The surface this binder covered was a greasy stretch of several helices and their connecting loops, rich in leucine and glycine. Leucines give a partner something to pack against, while glycines leave the backbone open to close approach. The surface belonged to a bacterial DUF2780 domain-containing protein.

Here is the target sequence: MELIKLLTEKLGVSQDQAQGGAGLLFQLAKDKLGPEDFGQIAQQVPGIDAMVESAPESGMLGSALKGLASGLGGGNAGLGNLAGLAGGFSKLGMDSGMIGKFVPVLLSFVQAKGGEALKGMLSRALS

And here is the starting binder, a minibinder of 63 residues: SKAEMYASYYRIVRAVYLTPKRMLRAKGRSRRIRRKLRALKKELKAIMDYLMILYLREVAKAQ

Folding the sequences together gives this model.
């Protein structure tokens, strides 16, 4: 897959790390954008649904942190998402600093496929 | 503010993180249980590291 190859070459990660890391970020984008807007990105990224499905699941820890954040009074749904992202990268053997290196590569790829509009949409979802 | 939000998240996760850290110092646990505790601790640490990165970026924006 073209995106997976780009990630492995630019960041020095394995194919499994590239697929899982991209999957985690696209899953976050899907959650933030909703199905209609995410569908626009998905039309330009072959295999995106498979990547999202292959992303490491947050498991009991992610669910517990989402529950804890909710109990502390709204506005904290984002802790669960951030925990899932950082925890998922860690499960894939990548440190949390790698998240910031993945994002520009994904944005550049989406821009090449769907132009500045799709890049902007993804960028806002991942901010 | 976003900086205050990330700091709050960091404190929440750190409070959870202290439990497996303390349990790993205690003796008498099996190798299997200690392995699970180390994995949990590592994951919580990764979350704290990310929250710290985000916090510092927000602080830098305010300057």

Everything you will hear about structures and binding came from a prediction model, and none of it was measured at the bench.

The binder began with two helices against the target. From the first, Y6, Y9, I12 and V13 lay along target L72, G78, L79 and L82. From the second, L40, E43 and L44 gathered around target L61, while I47, Y50 and L54 covered the region around target L82 to A86. Each variant was built on the running best and compared with it, and mutations were carried forward only when the prediction improved.

We begin with P20L, which was computed to be strongly unfavorable. P20 sat in the binder's first helix with no steady target contact, yet with leucine there the model could not place the binder reliably. Proline tends to bend a helix, so it may have been shaping the binder.

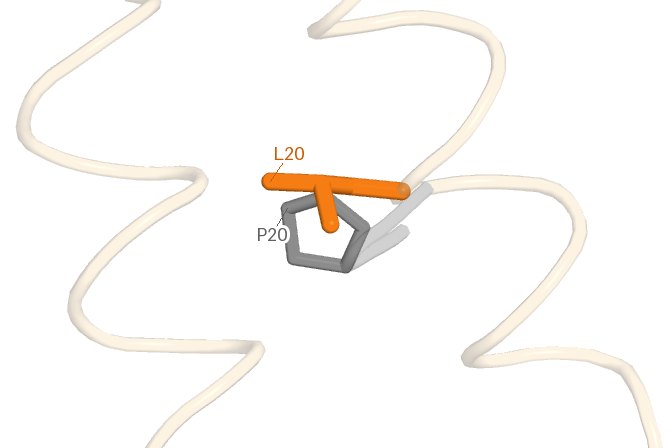
P20L, with no target residue near enough to draw; in the close-ups, old side chains are gray, new ones orange and target residues blue. Each close-up shows one of several predicted models, with close polar atoms joined by dashes; the text counts only contacts that most of the models share.

Combining P20L with E43D was also predicted to diminish binding sharply. The binder's E43 had rested against target L61 and G87, and aspartate offers the same charge with less reach. No dependable complex emerged, but P20L had done that alone, so we learned little about aspartate.

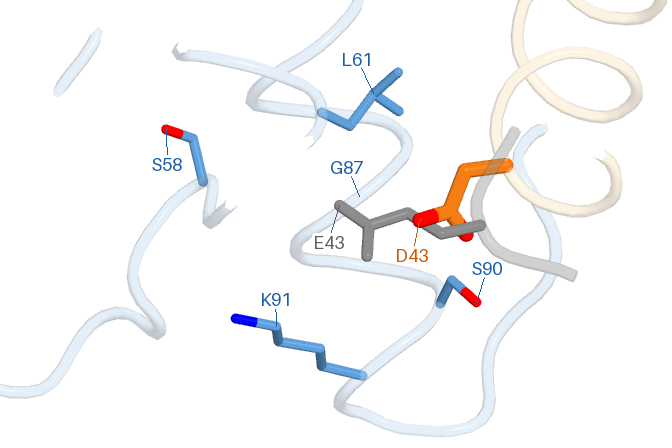
E43D beside target S58, L61, G87, S90 and K91.

Next came L44Y with L56E, both in the second helix, and predicted affinity increased. Tyrosine lay against target L61 as leucine had, and position 56 made no steady contact before or after. Elsewhere, binder V16 gained target L61 and L65, and I12 moved from target L72 to L79, while E43 lost target G87 and I47 lost target A86. The first helix seemed to settle differently, though neither mutation could take sole credit. Both entered the running best.

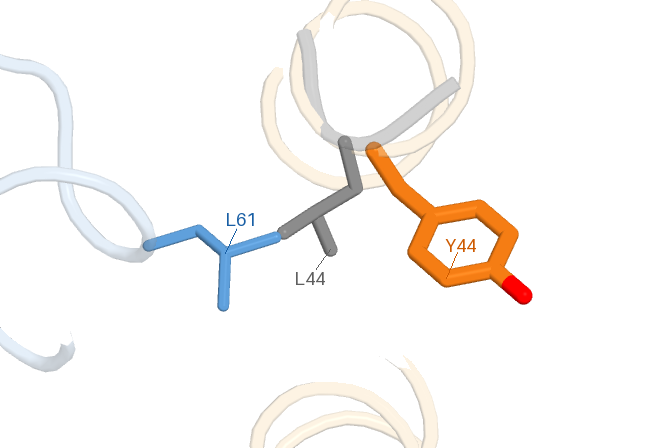
L44Y beside target L61.

The calculation heavily disfavored Y9I with I47W. Binder Y9 had spread across target G78, L79 and L82, and I47 had fitted against target L61 and A83. The variant had no trustworthy pose. Losing a broad ring or forcing a bulky one into a snug space could each explain that.

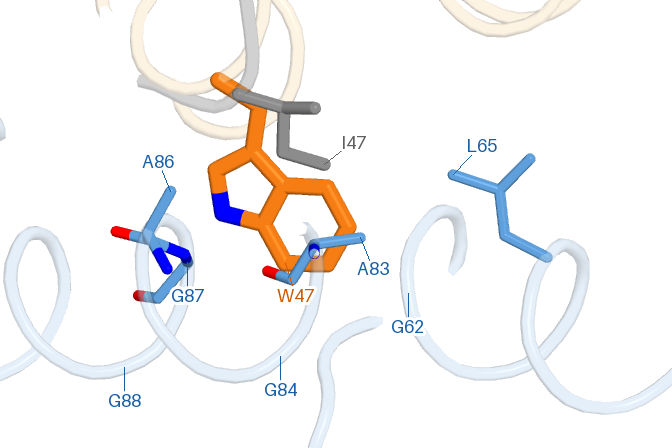
I47W overlaid on the earlier design's pose, among target G62, L65, A83, G84, A86, G87 and G88.

With V13T, predicted affinity decreased steeply. Valine in the first helix had packed against target L65 and L79, whereas threonine only grazed L79. Binder V16 also lost target L65, and Y17 lost target L61. Threonine has nearly the shape of valine but trades a methyl for a hydroxyl, which probably suited these leucines poorly.

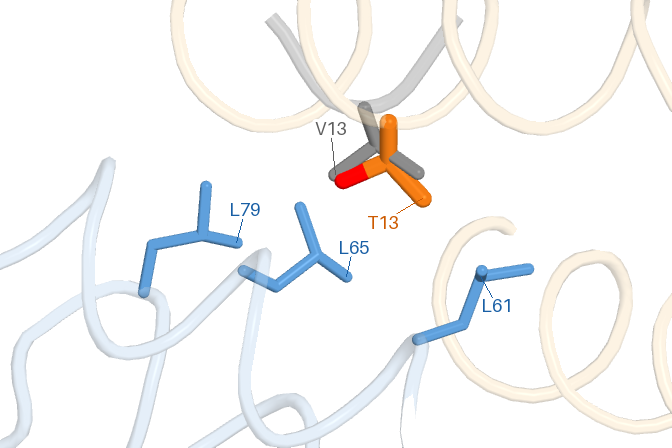
V13T near target L61, L65 and L79.

P20L, now made on the running best, was predicted to be highly deleterious. Neither proline nor leucine held a steady target contact, but binder I12 lost target L79, and V16 lost target L61 and L65. Those losses lay along the same helix, suggesting that proline helped position it.

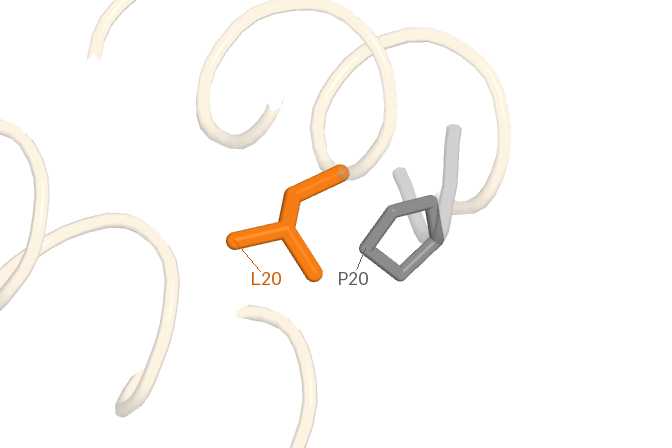
P20L with the old binder overlaid on the new pose, and no target residue close enough to draw.

P20L together with R29K was computed to be very unfavorable as well. Position 29, in the binder's loop, stayed positively charged and, like position 20, had no steady contact. The same I12 and V16 contacts disappeared. Binder E43 gained a salt bridge to target K91, which evidently did not compensate.

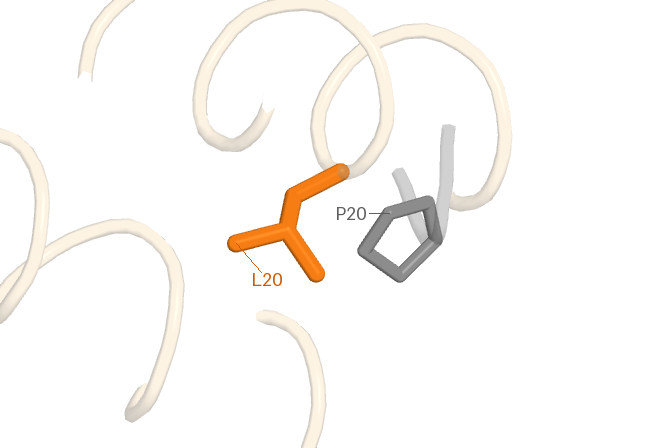
P20L from the variant with R29K, the old binder overlaid on the new pose, with no target residue in range.

Y44L with L54Y was predicted to diminish binding greatly. Binder Y44 had touched target L61 and L54 had touched target L82, and afterwards the model found no convincing arrangement. Leucine at 44 had been accommodated in the starting design, so suspicion fell on the larger, more polar tyrosine at 54, although it was never tried alone.

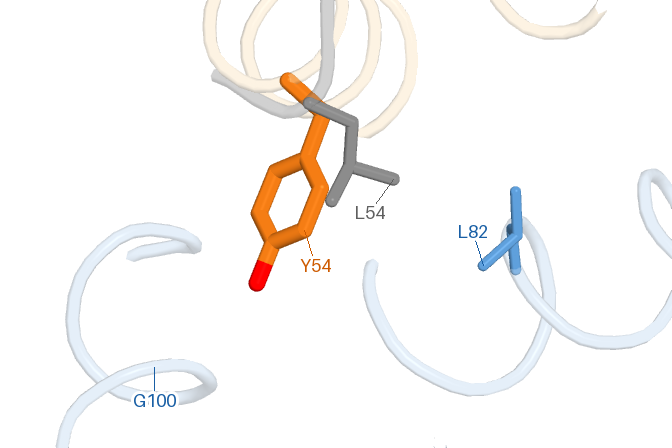
L54Y overlaid on the earlier design's pose, near target L82 and G100.

Y44A was predicted to be roughly neutral and was not kept. Alanine hardly reached target L61, where the ring had packed. Binder I47 regained target A86, while I12, V16 and Y17 each lost a leucine contact. So the ring at 44 appeared dispensable, which cautions us against crediting it with the earlier gain.

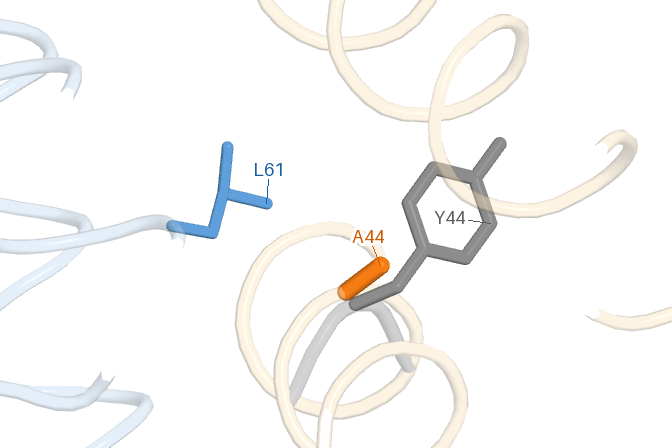
Y44A beside target L61.

For Y44Q with L51H, predicted affinity fell a long way. Binder Y44 had lain on target L61, while L51 only brushed target L82. The variant could not be placed with confidence. Both replacements brought polar groups toward leucines, a plausible cost, but their shares could not be separated.

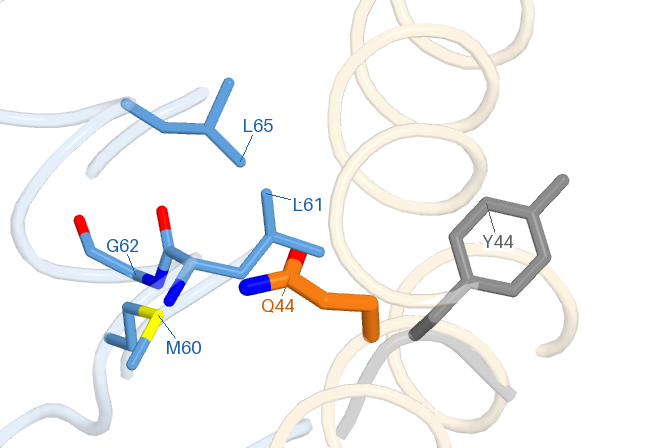
Y44Q overlaid on the earlier design's pose, near target M60, L61, G62 and L65.

The pair L51Q and I53V was strongly disfavored by the calculation. Besides the light touch of L51 on target L82, binder I53 had packed against target S96, and the variant gave no reliable complex. This was another polar residue at 51, hinting that the position needed to stay greasy, although shortening I53 might also have mattered.

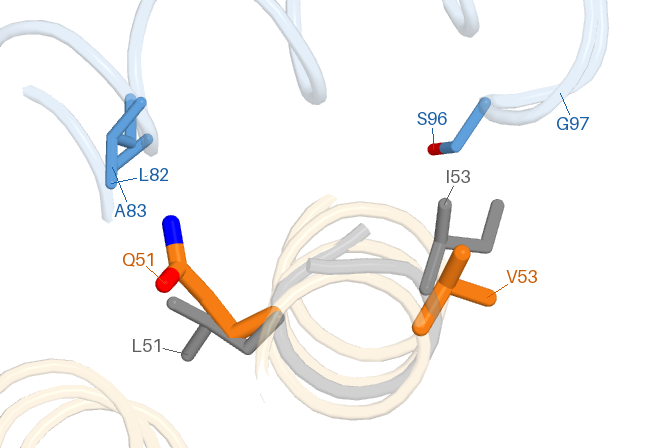
L51Q and I53V overlaid on the earlier design's pose, near target L82, A83, S96 and G97.

I47A was predicted to be severely deleterious. Isoleucine in the second helix had bridged target L61 and A83, and alanine kept only A83. On the other helix, binder V16 and Y17 came away from target L61, and V16 from L65 too. The missing bulk seemed to loosen a whole hydrophobic cluster.

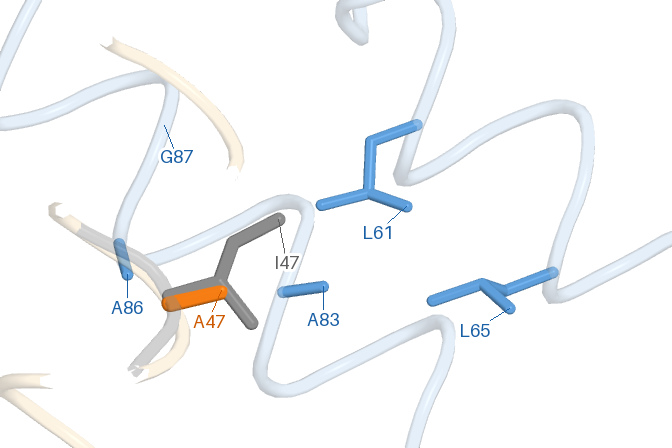
I47A among target L61, L65, A83, A86 and G87.

At the same position, I47N was computed to be deeply unfavorable, and left the pose uncertain. Asparagine restores some of that bulk, but its amide would probably find few hydrogen-bond partners between target L61 and A83. Taken with alanine, this suggested a need for both size and hydrophobicity.

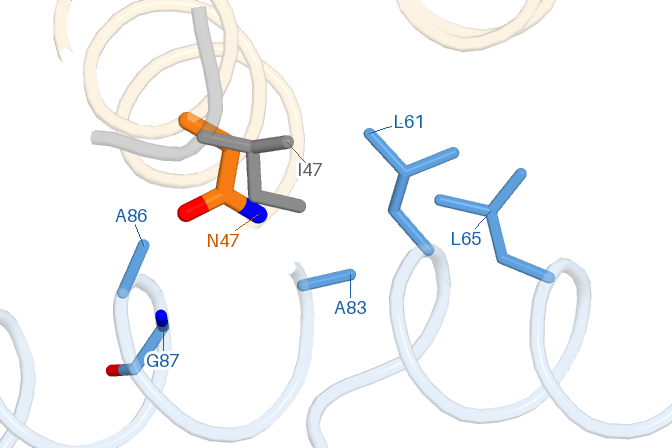
I47N overlaid on the earlier design's pose, among target L61, L65, A83, A86 and G87.

L40I was predicted to diminish binding by a wide margin. In the running best, binder L40 packed against target M60, which isoleucine scarcely touched. Binder V16 lost target L61 and L65, and Y17 lost L61. The two residues are isomers, so shape was the likely issue: isoleucine branches nearer the backbone and fits a helix differently.

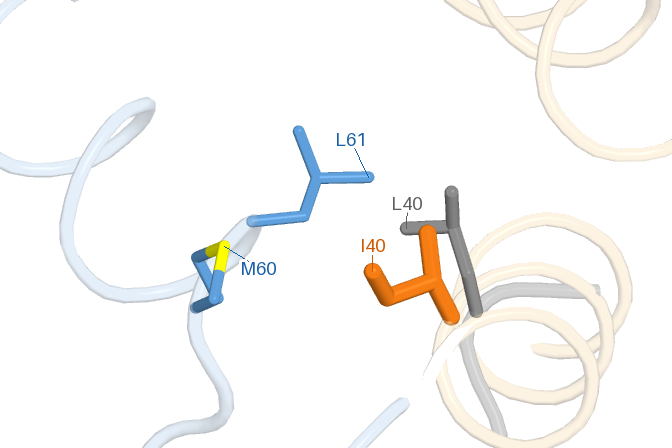
L40I beside target M60 and L61.

The calculation weighed heavily against Y9F with A46R. Binder Y9 had covered target G78, L79 and L82, while A46 nestled against target A86 and made a backbone hydrogen bond to target S96. No credible pose remained. Arginine may have been too large for so close an approach, though the lost tyrosine hydroxyl could also have contributed.

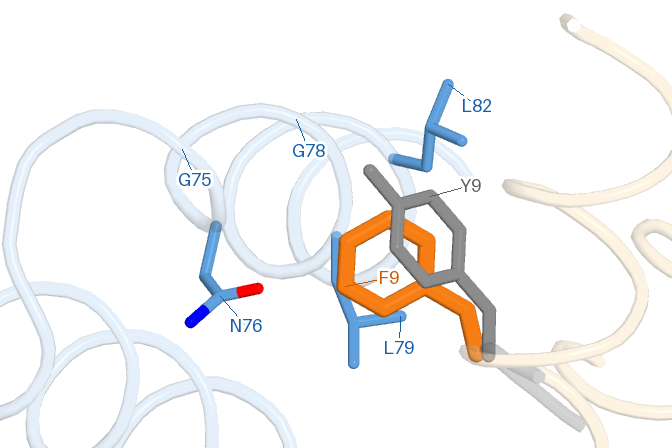
Y9F overlaid on the earlier design's pose, near target G75, N76, G78, L79 and L82.

Y10R was predicted to boost binding greatly. Neither tyrosine nor arginine at this first-helix position made steady contact with the target, and the one contact gained was between binder P20 and target M60. The contacts did not really explain so large an effect, which may have come through the binder's own structure. Y10R joined the running best.

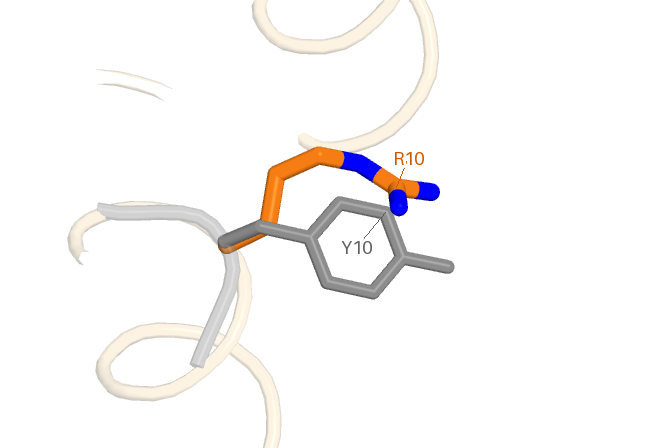
Y10R, with no target residue near enough to draw.

With E43D and Y50L, predicted affinity decreased drastically. Binder E43 had packed against target G59 and L61 and hydrogen-bonded to the backbone of target M60, L61 and G62. Binder Y50 had spanned target L82, L85, A86, S96 and I99. The model could no longer settle on a complex. Aspartate might have fallen short of that backbone, and leucine could hardly cover as much as tyrosine, so either could have been responsible.

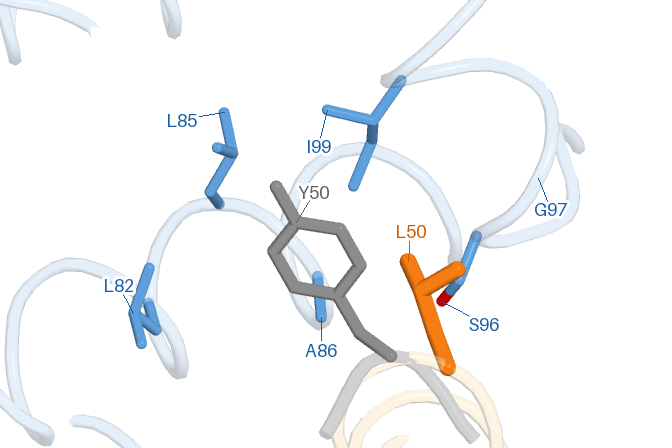
Y50L overlaid on the earlier design's pose, among target L82, L85, A86, S96, G97 and I99.

That left the design carrying Y10R, L44Y and L56E as the overall best. The calculation strongly favored it over the start, and its interface was modelled with confidence.

Here is its sequence: SKAEMYASYRRIVRAVYLTPKRMLRAKGRSRRIRRKLRALKKEYKAIMDYLMILYEREVAKAQ

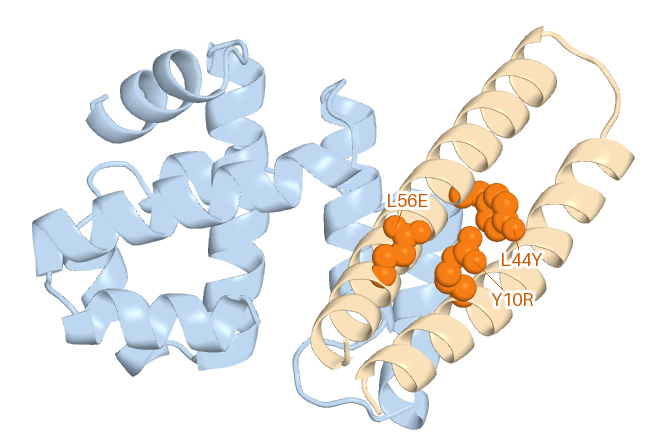
The whole final complex, with the target pale blue, the binder pale orange and side chains that differ from the start as orange spheres.

So what did this target want? The predictions favored a hydrophobic face, built from both binder helices, over target M60, L61, L65, L79, L82 and A83. Single mutations made the clearest case for valine at binder position 13, leucine at 40 and isoleucine at 47, with I12, V16 and Y17 extending that face. They also favored keeping proline at 20 and having arginine rather than tyrosine at 10, while position 44 tolerated either tyrosine or alanine.

With less certainty, because these positions changed only in pairs, the predictions favored broad tyrosines at binder positions 9 and 50, a small residue at 46, aliphatic side chains at 51, 53 and 54, and a glutamate at 43 long enough to reach the target's backbone at M60 to G62. What they disfavored was putting polar groups against the target's leucines, shrinking I47, or assuming that a look-alike side chain would fit just as well.